# Designing a minibinder for a phage terminase small subunit

The target is a P27 family phage terminase small subunit from an unclassified Pseudarthrobacter.

Target sequence: MTKVRAPSGLNARGKAFWALITEGFELDSAELEVLKEACRTLDEIDALKAAADEHGPMVKGSTGQLVVNPALLEVRQARAAFERMVKALALPSEDDEHQTAAERSISEDASKAAQARWGKRASGG

Starting binder: SRAGRRLTPEEARAFYERETGRRFEGTREYERILRMIVRLINARPDPSEEEREALLQAMVDLVLAQ

The predicted pose of the binder on its target:
């Protein structure tokens, strides 16, 4: 079996997050799809911030009046989506050992896979 | 130098404050996110400086999503 490869088209942030998660956890294919979207969302956040920097925080609306740059509004939504995707991966913290995966996630397969992977996290040790 | 093999929570907080210009408020959610990212970075055997920064940027985005 070859190693899990990062999706094509990721920039530095997406690639680093992909590496962080895939080197620290064993993910099934459904979890890898969620991770792929999370990594792309990080790169999207960077692109939206760059667009906002290019045009500034206020741009002309259709009537010529200044409005908040839509890219800034998109950044907020992209960050919220990123957080939801990270939570969906059920990445445990110290609090997660006290609160089981059943309290965080409803997906039975994802919960079992995440718990098993956390228990085998020290595979490189 | 590159001898710092472990990232401290103080370093991660300082990164957040430099990147955002905001104080790290220390709420329960902010601390959970910070500790998660620091722990994950430190679990890797030898991350490059570029990888460390990209992961700290992910922490910043998670905190700002709150």
């Amino acid at each position: 079996m070859t190693k899990v490869r990062a999706p094509s088209g990721l920039n530095a942030r997406g690639k680093a997050f992909w590496a962080l998660i895939t080197e620290g956890f064993e993910l099934d294919s459904a979890e890898l799809e969620v991770l792929k979207e999370a990594c792309r969302t990080l790169d999207e956040i960077d692109a939206l911030k760059a667009a906002a920097d290019e045009h500034g925080p206020m741009v002309k609306g259709s009537t010529g009046q200044l409005v908040v740059n839509p890219a800034l509004l998109e950044v907020r939504q992209a960050r919220a989506a990123f957080e939801r995707m990270v939570k969906a991966l059920a990445l445990p913290s110290e609090d997660d050992e006290h609160q089981t995966a059943a309290e965080r996630s409803i997906s039975e397969d994802a919960s079992k896979a995440a718990q098993a992977r956390w228990g085998k996290r020290a595979s490189g040790g | 130098s590159r001898a710092g093999r472990r990232l401290t929570p103080e370093e991660a907080r300082a990164f957040y404050e430099r990147e955002t210009g905001r104080r790290f408020e220390g709420t329960r959610e902010y601390e959970r996110i910070l500790r998660m990212i620091v722990r994950l970075i430190n679990a890797r055997p030898d991350p490059s400086e570029e990888e460390r920064e990209a992961l700290l940027q992910a922490m910043v985005d998670l905190v700002l999503a709150q």

All structures here are computed, and each sequence change is judged from a model's prediction of the interface, not from measurement.

## The third helix and the binder's C-terminus

What does E51L do in the binder's third helix? Predicted binding is far weaker. Glu51 only grazes the target's Ala16, and with leucine the model finds no reliable placement for the binder. So small a contact does not explain the drop.

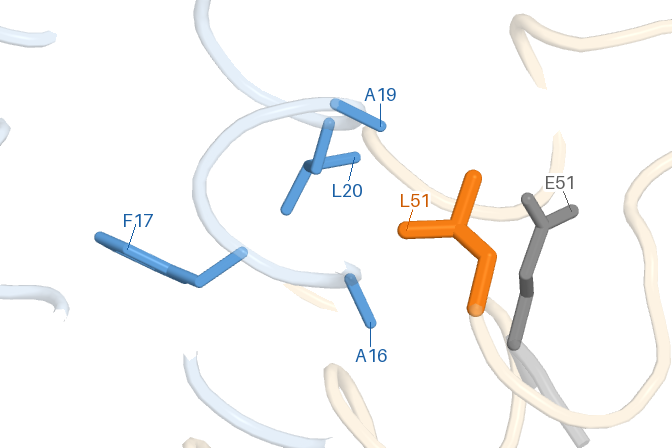
E51L on the earlier design's pose near target Ala16 and Leu20, with the old side chain gray, the new one orange and target residues blue. The close-ups each come from a single predicted structure, whose polar contacts are dashed; a bond that most other predictions lack is treated as absent in the text.

How does D61E fare, further along that helix? The variant ranks worse. Asp61 forms salt bridges with the target's Arg13 and Arg79 and packs against its Ile45. Glutamate keeps the charge but leaves the binding mode uncertain, suggesting that side-chain length matters too.

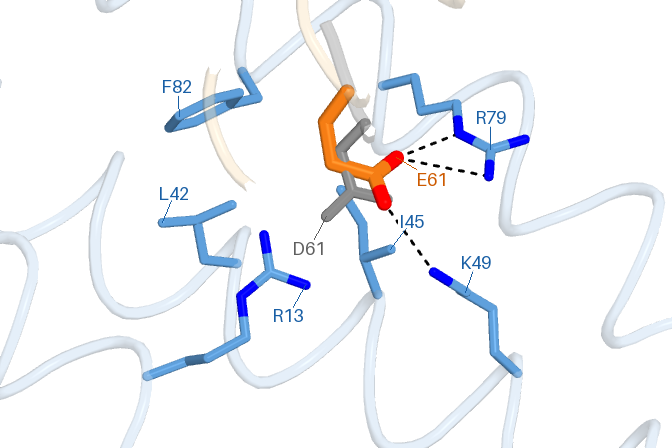
D61E with target Arg13, Ile45 and Arg79.

What about Q66M, at the binder's C-terminus? The ranking is essentially unchanged. Glutamine and methionine both just brush the target's Glu83, so their chemistry probably matters little.

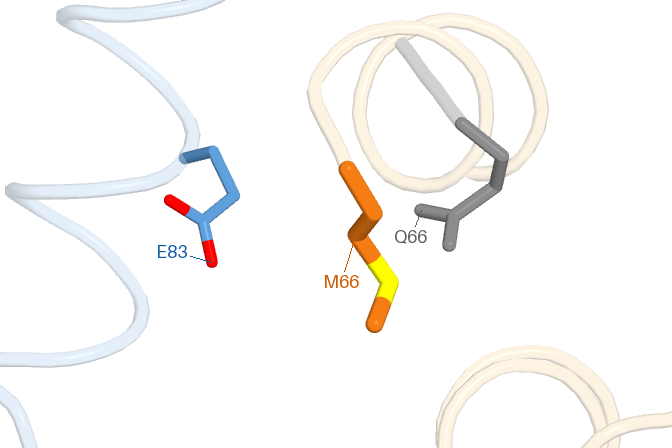
Q66M beside target Glu83.

And Q57L, back in the third helix? The modelled interface improves, and this variant becomes the parent sequence. Like glutamine, leucine packs against the target's Arg13, but its backbone now also hydrogen-bonds to that residue. The binder's Glu19 gains a salt bridge with the target's Lys49, so the benefit may come from a small adjustment in how the binder sits.

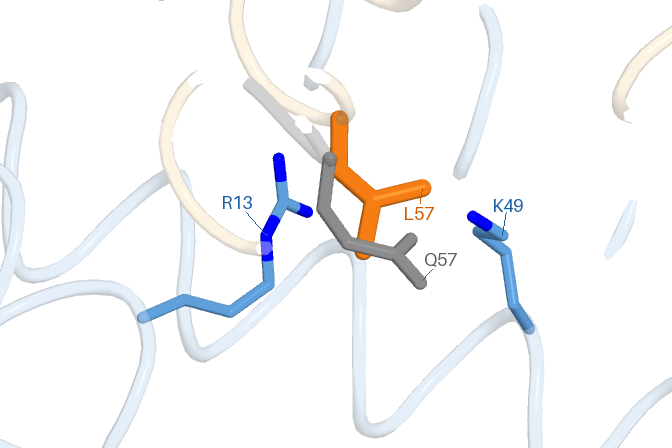
Q57L with target Arg13 and Lys49.

What does E51L do with Leu57 in place? The calculation again strongly disfavors it. Glu51 still only skims the target's Ala16, and the variant has no dependable pose. The glutamate may matter for its polarity or charge more than for direct contact.

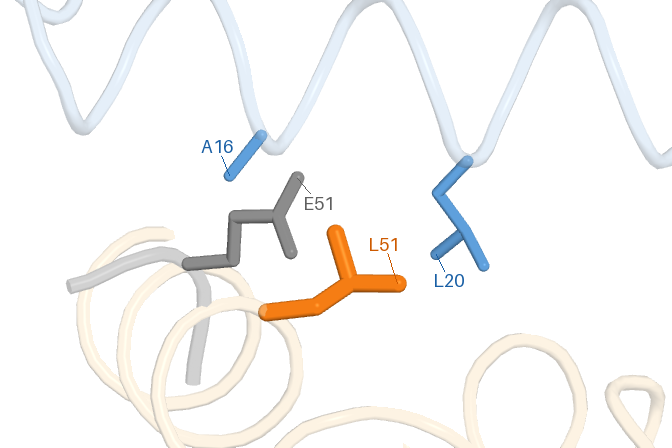
E51L near target Ala16 and Leu20.

## The second and third helices and the loop between them

How does R44H, in the binder's connecting loop, compare? It ranks about level with the parent sequence, which is retained. Arg44 packs on the target's Leu20 and forms a salt bridge with its Glu23. Histidine keeps only the packing, so that bridge appears dispensable.

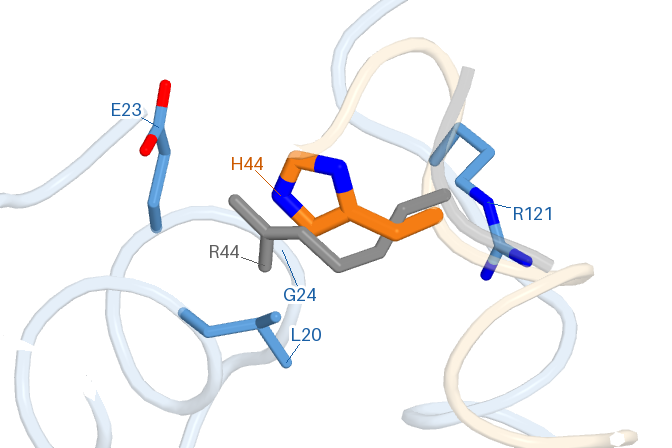
R44H near target Leu20 and Glu23, with the earlier binder laid onto the new pose.

What happens with M36V + D61Y, one swap in each of these helices? The variant is expected to be a much weaker binder. In the parent sequence, Met36 rests on the target's Leu91 and Asp61 pairs with Arg13 and Arg79. The model cannot settle on a pose for the variant. Losing the acid is a plausible cause, but this pair cannot separate the two effects.

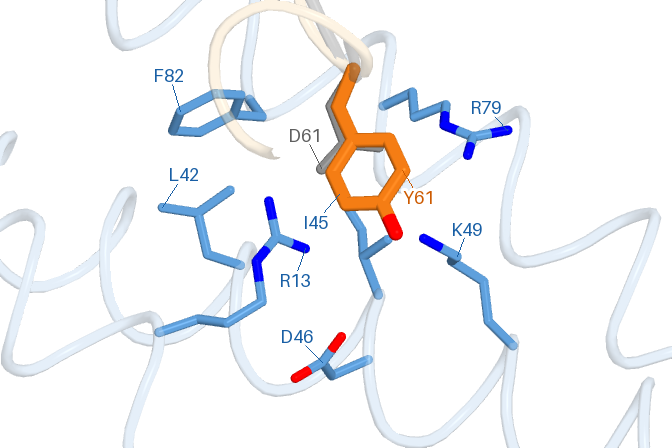
D61Y on the earlier design's pose, among target Arg13, Ile45 and Arg79.

What does D61M do alone? It ranks far worse, with no reliable docking. Methionine could in principle pack against the target's Ile45, but it offers no negative charge to the two arginines, which probably need that compensation when the binder covers them.

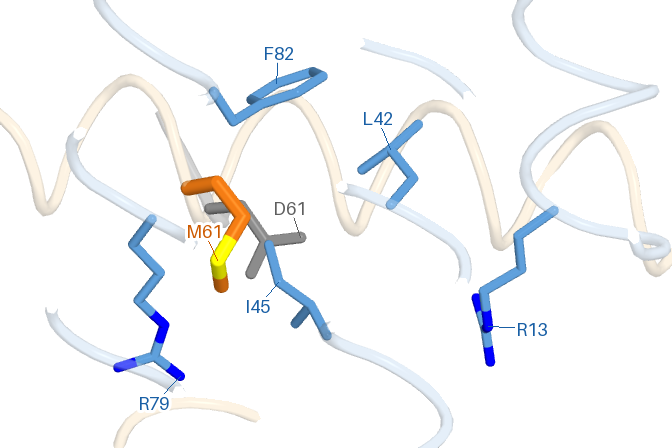
D61M with target Arg13, Ile45 and Arg79.

And R39L + R44L, in the second helix and the loop? The modelled interface deteriorates sharply. Arg39 hydrogen-bonds to the backbone of the target's Pro92, while Arg44 contacts Leu20 and Glu23. Leucine side chains can make neither hydrogen bonds nor salt bridges, and the binder's placement becomes uncertain. Either swap, or both, could be responsible.

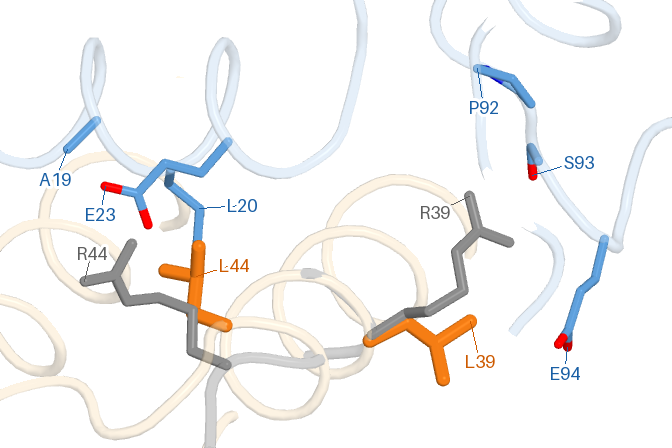
R39L + R44L on the earlier design's pose, near target Leu20, Glu23 and Pro92.

## Inner and outer positions on the helices

What comes of Y30H + A58V, in the second and third helices? The calculation favors the pair, and both swaps join the parent sequence. Ala58 packs on the target's Leu42 and Phe82, and the larger valine also reaches Phe17. The binder's Leu55 picks up a contact with Ala16. Neither tyrosine nor histidine at position 30 touches the target consistently. Fuller hydrophobic packing at 58 is a reasonable explanation, though neither swap is tested alone.

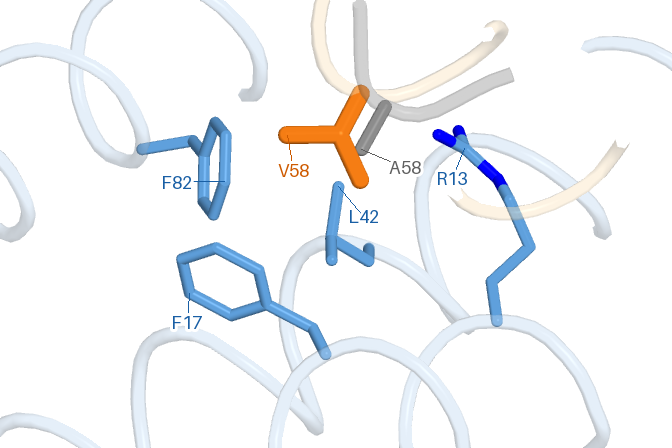
A58V with target Phe17, Leu42 and Phe82.

How does E51L fare in this setting? Predicted binding is weaker. This time the model does place the binder, with Leu51 packed on the target's Ala16. However, the binder's Glu19 loses its salt bridge with Lys49, and its Ala54 loses contact with Arg13. A new hydrophobic contact can apparently cost more elsewhere than it brings.

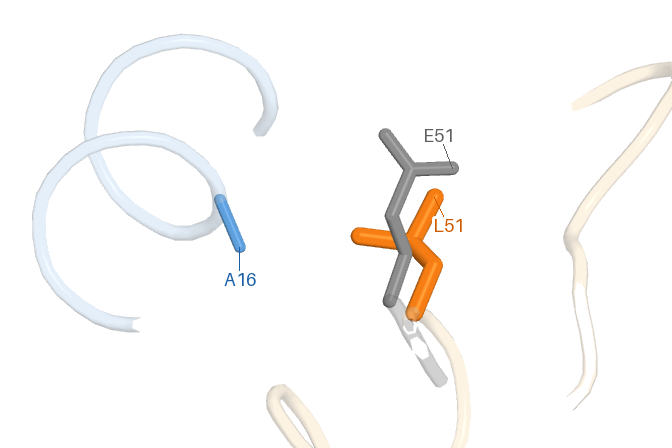
E51L beside target Ala16.

What about R35N, in the second helix? The ranking hardly moves, and Arg35 stays. Neither side chain makes a lasting contact with the target in these models, which fits the indifference to this loss of charge.

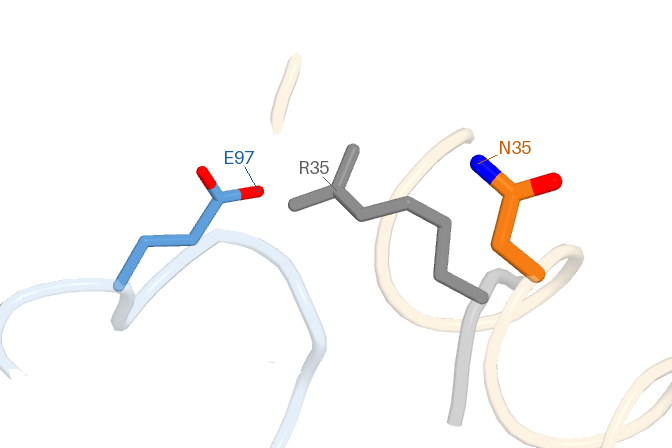
R35N near target Glu97.

What does L57E do in the third helix? Predicted binding is about the same, so Leu57 is kept. Glutamate preserves the backbone hydrogen bond and packing with the target's Arg13 and adds a salt bridge to Lys49. The binder's Met36 also settles against Leu91. Meanwhile its Glu19 loses Lys49, so one salt bridge may simply replace another.

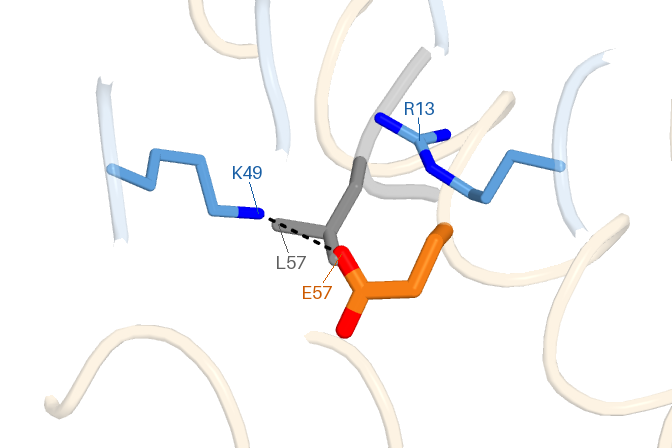
L57E with target Arg13 and Lys49.

How does D61Y behave without a second swap? It ranks far worse, and no convincing pose emerges. A bulky, neutral ring cannot reproduce aspartate's salt bridges to the target's Arg13 and Arg79. Tyrosine alone is thus enough for a large drop, leaving the effect of the earlier M36V unknown.

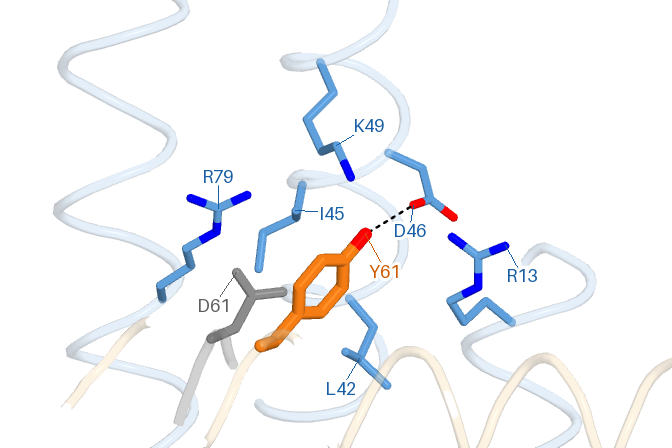
D61Y among target Arg13, Ile45 and Arg79.

And L57V + D61A, a helical turn apart? The calculation strongly disfavors this variant. Both original residues engage the target's Arg13, and with the smaller replacements the binding mode is unresolved. Alanine's missing charge fits the other results at 61, although valine, which suits helices less well than leucine, may contribute.

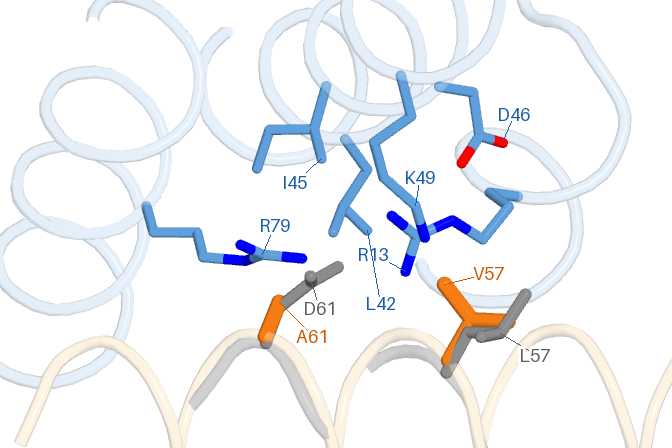
L57V + D61A on the earlier design's pose, near target Arg13, Lys49 and Arg79.

## The binder's loops

What does R44L do by itself? The variant is expected to bind much more weakly. Leucine packs on the target's Leu20 just as arginine does, and the binder's Met36 gains contact with Leu91. Arg44 has no salt bridge to lose in this parent sequence's model, so the contacts do not account for the result. Since histidine was tolerated earlier, this loop position may need a polar side chain.

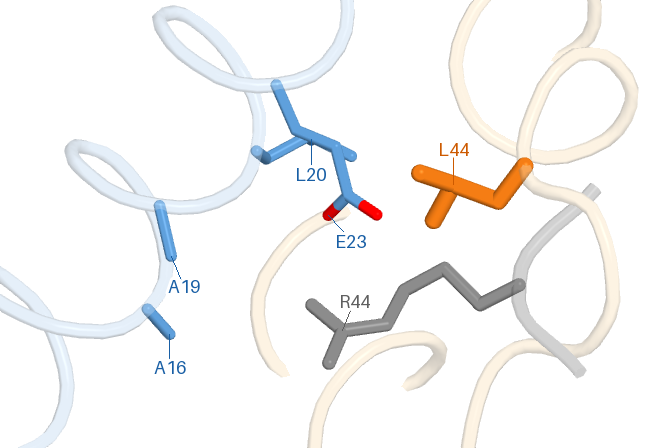
R44L near target Leu20 and Glu23.

What about R2P, near the binder's N-terminus? It ranks better and is carried forward. Neither arginine nor proline has a steady contact with the target, so the interface offers no direct explanation. Proline might stiffen the start of the chain.

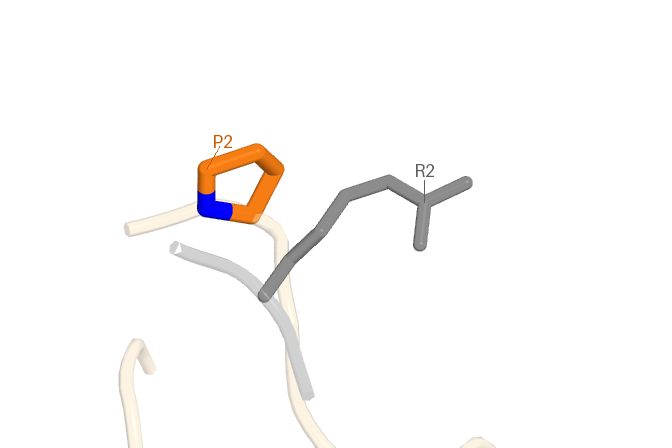
R2P, with the earlier binder laid onto the new pose and no target residue close enough to draw.

## What the target asks of a binder

The best design combines R2P + Y30H + Q57L + A58V. It ranks far better than the starting binder, and the model is confident in its interface.

Final binder: SPAGRRLTPEEARAFYERETGRRFEGTREHERILRMIVRLINARPDPSEEEREALLLVMVDLVLAQ

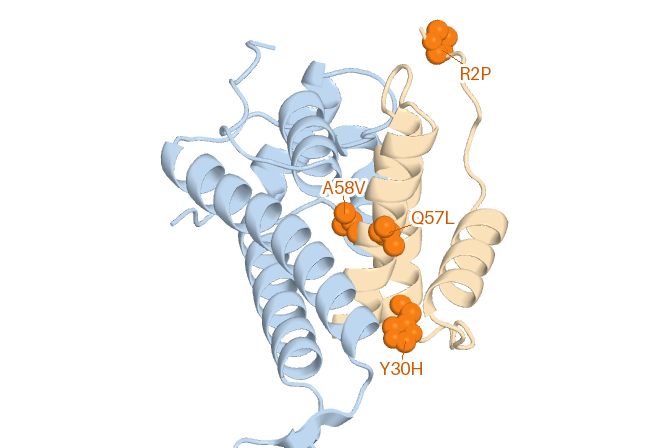
The whole final complex, with the target pale blue, the binder pale orange and side chains that differ from the start as orange spheres.

The predictions favor a third helix that pairs a short acid with hydrophobic packing. Asp61 bridges the target's Arg13 and Arg79, and every variant replacing it ranks worse, even with glutamate. Nearby, the binder's Val58 fits against Phe17, Leu42 and Phe82, while leucine or glutamate at 57 packs on Arg13 and hydrogen-bonds to it through the backbone.

Other nonpolar contacts, never varied here, extend this surface: the binder's Leu40 and Leu55 meet the target's Leu20, its Leu62 meets Phe82 and Val86, and its Leu64 and Ala65 meet Arg79. In the final model, the binder's Glu19, Arg35 and Arg44 also form salt bridges with Lys49, Glu94 and Glu23 respectively, though earlier variants suggest that the two arginines are replaceable.

The calculation favors keeping Glu51 and a polar residue at 44. It disfavors leucine at either position, even when that leucine packs against the target, and any loss of the aspartate at 61.